# Mutating a minibinder against the protease Prp

The target is the ribosomal processing cysteine protease Prp from Spirochaetota.

Target sequence: MVKIAVVLDGNGCLSRMNLSGHAGYALKGADPACAAVTLLARTTARLVSSRTGWTVDGAALKPGNLSLVIIQRPGDTDEWLRGVTDTLMLALADIDEEFPGAITVSLEEIDNGS

Starting binder sequence: SSMRPYIKLMRAMLKQEPDKPTLESLKRVVERFMDRAEKRGEDGSEIYKAFAKILEEVEKRLEEA

Every structure and binding outcome here comes from prediction, and nothing has been measured.

## Round 1: R32N

Problem: In the binder's second helix, R32 forms a salt bridge with target E109. What does a shorter, neutral asparagine do?

Solution: R32N is expected to enhance affinity and becomes the current lead. N32 only grazes E109, so the contacts do not explain the gain.

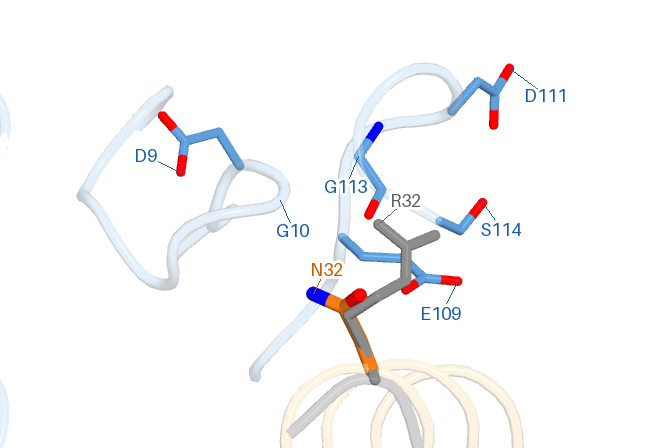
R32N near target G10, E109 and D111, with the old side chain gray, the new one orange and target residues blue. Only one of the repeated predictions is pictured each time, with dashes for its possible hydrogen bonds; only those that persist from model to model count as bonds in the text.

## Round 2: L9F

Problem: L9, in the binder's first helix, nestles against target M89, L92, A93, V105 and L107. How does an aromatic ring fare here?

Solution: Predicted binding is much weaker. F9 reaches target V6 and S106 but leaves A93, while binder Y6 loses target L8 and T85. In this sequence, the ring may unsettle neighboring contacts.

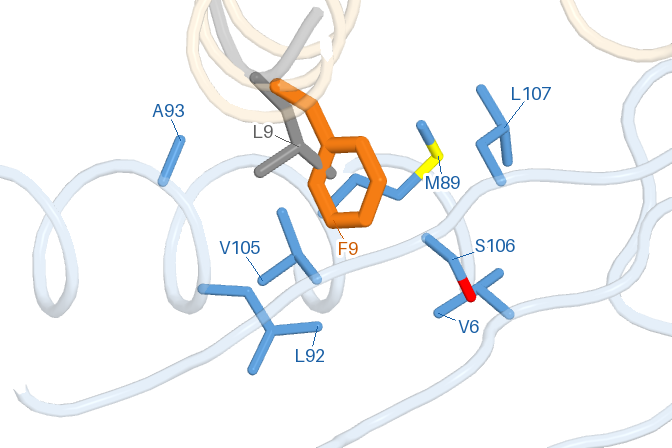
L9F among target V6, M89, L92 and V105.

## Round 3: P5D

Problem: Binder P5, early in the first helix, rests on target M89 and L90. What happens with aspartate?

Solution: P5D comes out far behind in the prediction, with no reliable binding arrangement. A charge probably suits this nonpolar patch poorly.

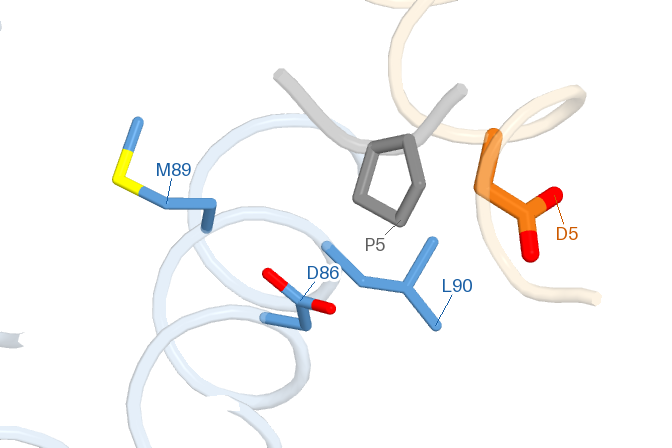
P5D beside target D86, M89 and L90.

## Round 4: L9E/M13H

Problem: Binder L9 lies between the target's helix and strand, and M13 covers strand residues V105, S106 and L107. What if both become polar?

Solution: The pair is expected to reduce affinity sharply, and no convincing complex emerges. Burying polar groups is likely costly, though neither mutation is tested alone.

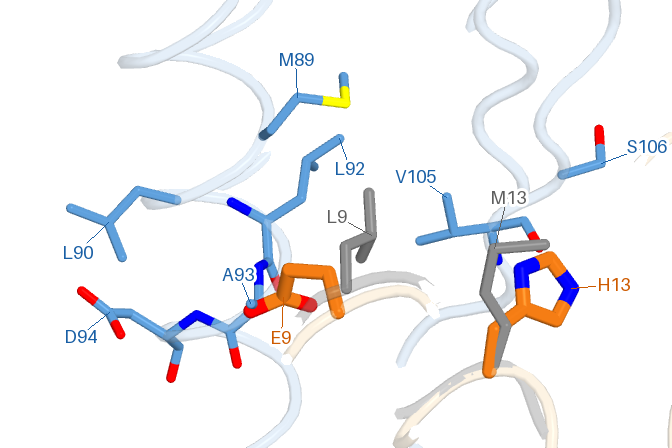
L9E/M13H overlaid on the earlier pose, near target M89, L92 and V105.

## Round 5: S25T/F33E

Problem: In the binder's second helix, S25 touches target E108, and F33 meets target L8 and G12. How do threonine and glutamate compare?

Solution: Predicted binding is far weaker, and the binder's placement becomes uncertain. Replacing the ring beside L8 with a charge is a plausible cause, but S25T may contribute.

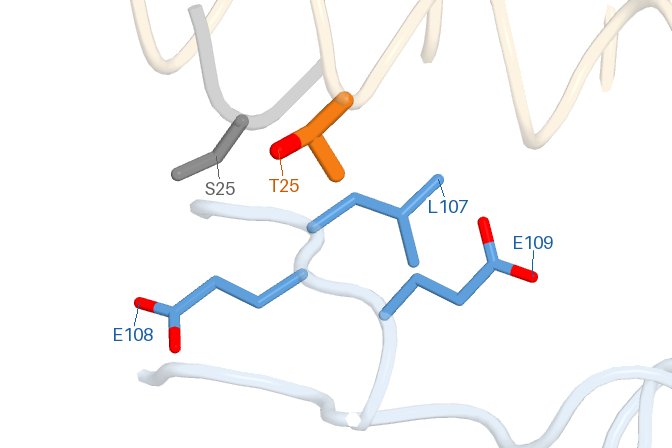
S25T beside target L107, E108 and E109.

## Round 6: M13I

Problem: Binder M13 lies across target V105, S106 and L107. What does branched isoleucine change?

Solution: M13I comes out ahead in the prediction and joins the current lead. I13 keeps the same partners, and binder Q16 gains a hydrogen bond to the backbone of target V105, although binder P5 loses target M89. The stiffer side chain may seat the helix better against the strand.

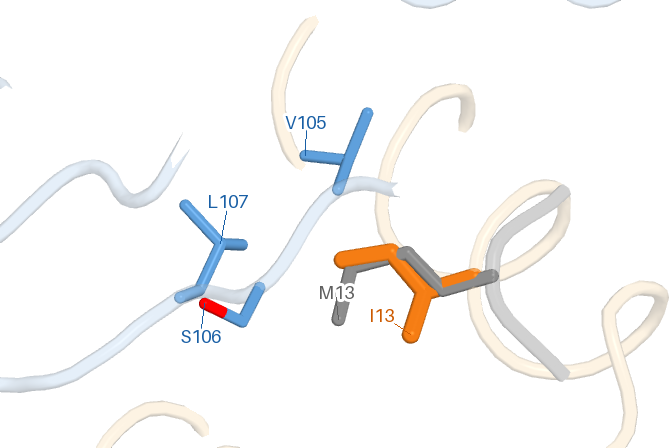
M13I against target V105, S106 and L107.

## Round 7: V29P

Problem: Binder V29, within the second helix, sits on target L107, E108 and E109. What follows from a proline here?

Solution: A large drop in affinity is expected, with no dependable pose. Proline lacks the backbone NH that a helix needs, so it may distort the helix as well as remove valine's packing.

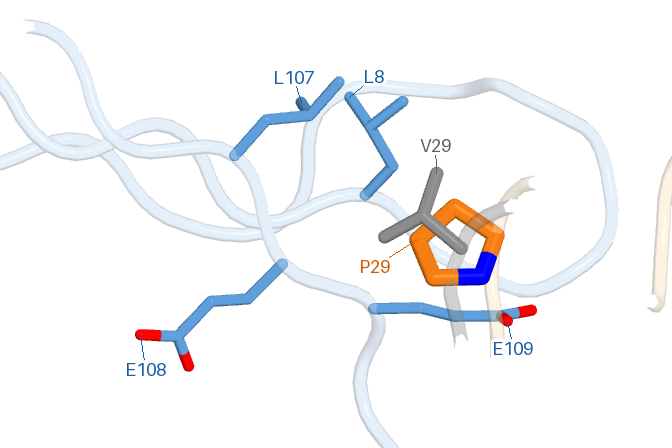
V29P near target L8, L107, E108 and E109.

## Round 8: R36M

Problem: Binder R36, in the second helix, hydrogen-bonds to the backbone of target G10 and forms a salt bridge with target E109. How does methionine perform?

Solution: R36M falls far behind in the prediction. M36 touches target N11 instead, and binder N32 picks up a bond to the G10 backbone. That apparently cannot replace arginine's charged, hydrogen-bonding tip.

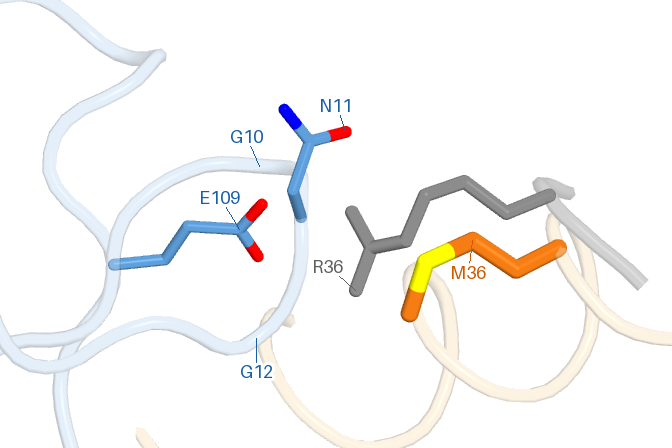
R36M beside target G10, N11 and E109.

## Round 9: R36G

Problem: Binder R36 still links target G10 and E109. What if glycine removes the side chain altogether?

Solution: Predicted binding is much weaker. G36 makes no lasting contact with the target. Together with R36M, this suggests that arginine's polar interactions matter.

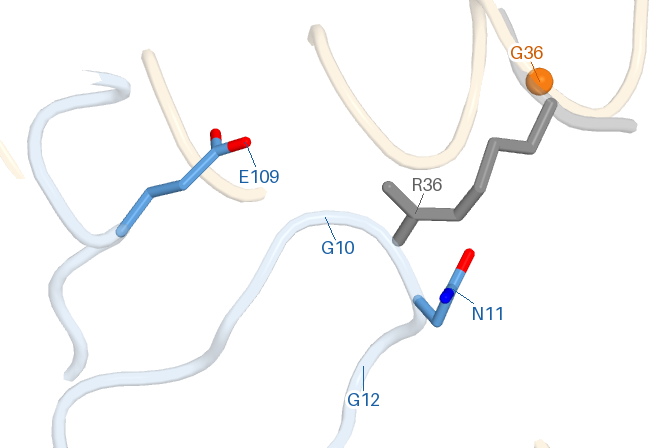
R36G near target G10, N11 and E109.

## Round 10: V29A

Problem: Binder V29 covers target L107 through E109. What is the effect of small, helix-friendly alanine?

Solution: V29A is expected to reduce affinity greatly, and the binder finds no convincing position. Since alanine suits helices, lost packing is the likelier explanation, and it could apply to proline too.

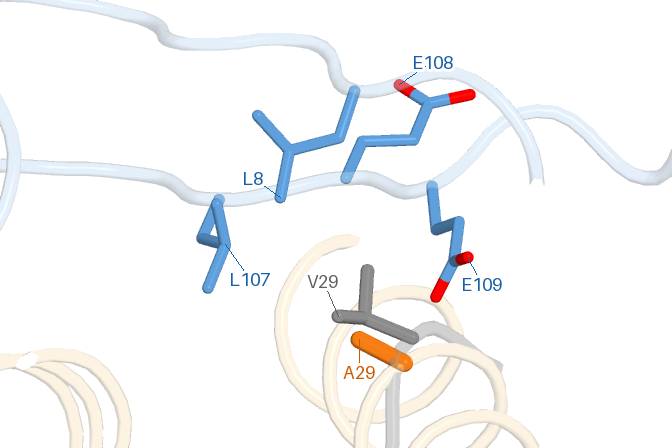
V29A near target L8, L107, E108 and E109.

## Round 11: Y6F/M10Q

Problem: In the binder's first helix, Y6 contacts target L8, T85 and M89 and hydrogen-bonds to the G12 backbone, while M10 touches target L107. How do phenylalanine and glutamine fare?

Solution: The prediction puts the pair far behind, without a trustworthy complex. Y6F removes a hydrogen-bonding hydroxyl, and M10Q puts a polar amide beside leucine. Either could be responsible.

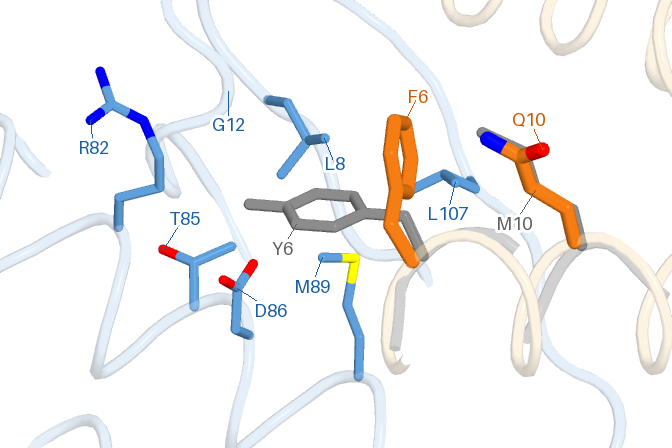
Y6F/M10Q near target L8, G12, M89 and L107.

## Round 12: P5R/I13T

Problem: Binder P5 now touches target D86 and L90, and I13 covers target V105 through L107. What do arginine and threonine bring?

Solution: Predicted binding is far weaker, with no reliable pose. Arginine could in principle pair with D86, but both mutations sacrifice nonpolar packing. That is a likely cost, though their separate effects are unknown.

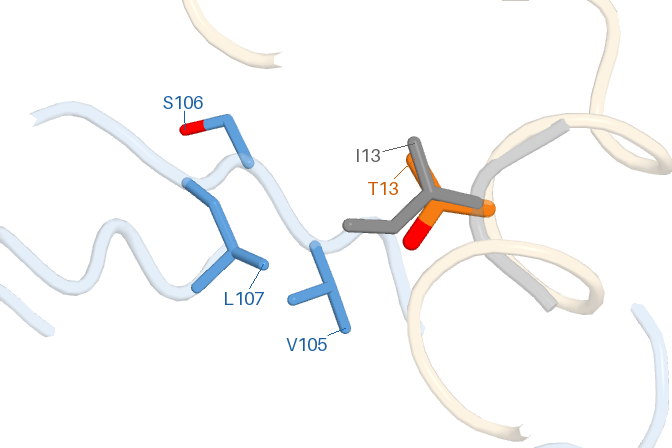
I13T overlaid on the earlier pose, beside target V105, S106 and L107.

## Round 13: L9W/I13F

Problem: Binder L9 and I13 together cover target M89, L92, A93 and V105 through L107. What happens if both become aromatic?

Solution: A steep loss of affinity is expected, and the complex is no longer predicted with confidence. Two bulky rings one helical turn apart may overcrowd the site.

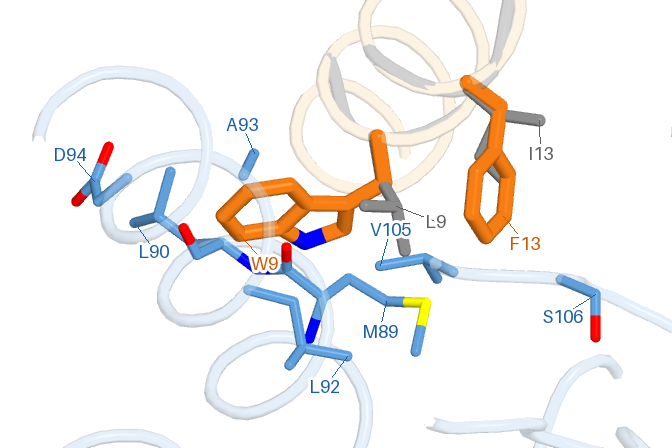
L9W/I13F overlaid on the earlier pose, near target M89, L92 and V105.

## Round 14: I47A/A65L

Problem: Neither I47, in the binder's third helix, nor A65, at its C-terminus, makes steady contact with the target. What does mutating both do?

Solution: The pair comes out ahead in the prediction and enters the current lead. Both positions stay off the interface, but target R82 gains contact with binder Y6 and a hydrogen bond to the backbone of binder S2. A subtle adjustment of the fold is possible, and neither mutation can be credited alone.

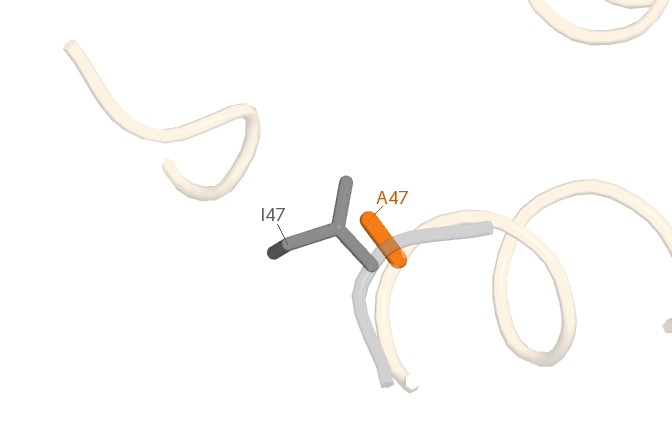
I47A, with no target residue close enough to draw.

## Round 15: K8I/L9F

Problem: In the binder's first helix, K8 touches target L90 and A93 and forms a salt bridge with D94, while L9 meets target M89, L92, A93 and V105. How do isoleucine and phenylalanine fare together?

Solution: Predicted binding is stronger, and both are carried forward. I8 keeps only L90, while F9 leaves A93 and reaches target V6 and L107, perhaps filling the space between helix and strand more fully. L9F fared badly in round 2, so its value seems to depend on context. K8I, the mutations kept since then, or both could make the difference.

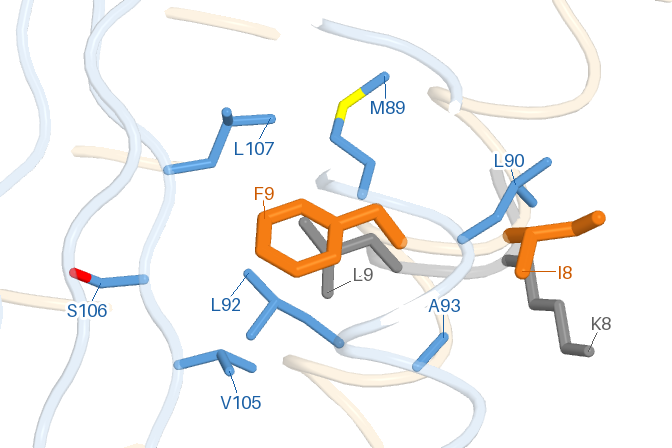
K8I/L9F near target M89, L90, L92, V105 and L107.

## Round 16: F9W/R28K

Problem: Binder F9 contacts target V6, M89, L92, V105 and L107, while R28, in the second helix, just brushes target D111. What do tryptophan and lysine change?

Solution: The variant lands far behind in the prediction, and the binder shifts. W9 trades target V6 and L107 for A93, D96 and I103, while K28 touches target E109. Tryptophan may be too large, consistent with round 13, but it is never tested alone.

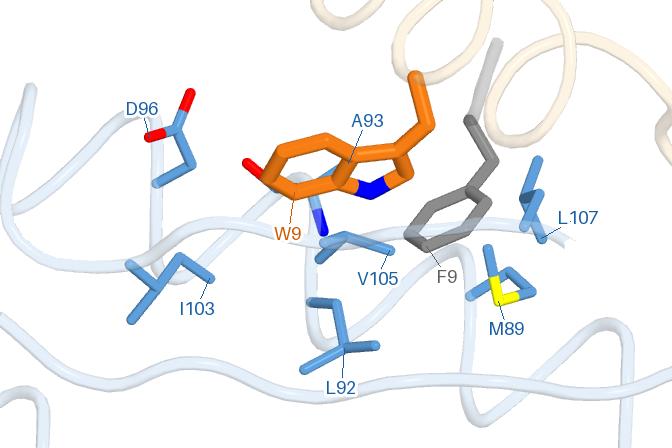
F9W among target M89, L92, D96, I103 and V105.

## Round 17: S2N

Problem: S2, in the binder's N-terminal loop, hydrogen-bonds through its backbone to target R82. What does asparagine do here?

Solution: Predicted binding is essentially unchanged, so the current lead stays. N2 makes the same backbone bond, which probably explains why the swap matters little.

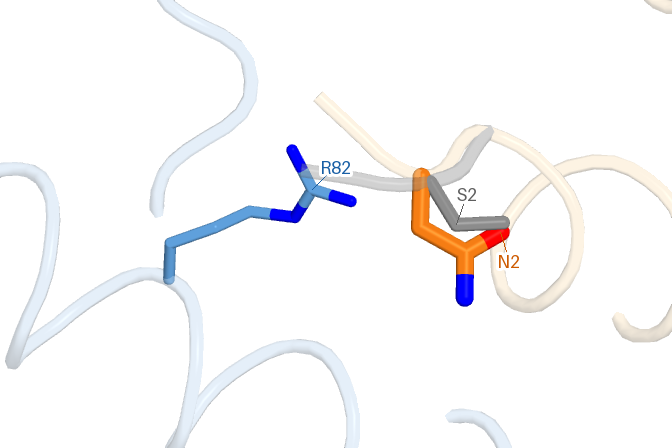
S2N beside target R82.

## What this target wants from a binder

The best design carries K8I/L9F/M13I/R32N/I47A/A65L. Its predicted binding is far stronger than that of the starting binder, and its interface is modelled with confidence.

Final binder sequence: SSMRPYIIFMRAILKQEPDKPTLESLKRVVENFMDRAEKRGEDGSEAYKAFAKILEEVEKRLEEL

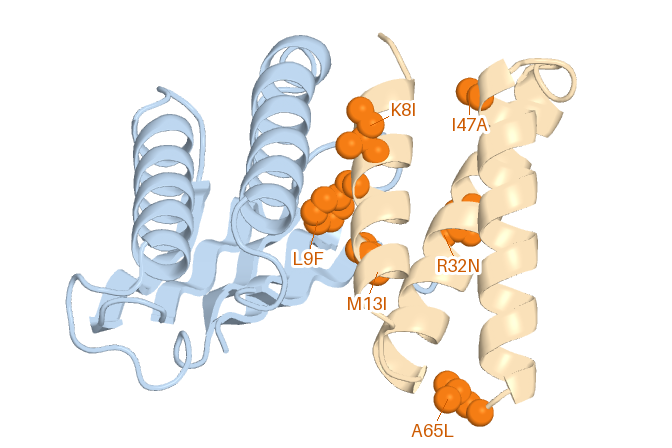
The whole final complex, with the target pale blue, the binder pale orange and side chains that differ from the start as orange spheres.

The predictions favor a snug nonpolar center against target M89, L90, L92, V105 and L107. On the binder's first helix, that means proline at 5, isoleucine at 13, and leucine or, in the final context, phenylalanine at 9 alongside I8. The second helix contributes V29 against the target's strand. Binder Y6, M10 and F33 also look worth keeping, though they are only changed in pairs.

Around this center, the predictions favor polar links, notably from binder R36 to target G10 and E109. In the final model, binder Y6 and Q16 also bond to the target's backbone, and binder K15 pairs with target D96. Not every salt bridge is needed, since those of binder K8 and R32 disappear in improved designs.

The predictions argue against charged or polar replacements in the nonpolar center, tryptophan at 9, alanine or proline at 29, and giving up arginine at 36.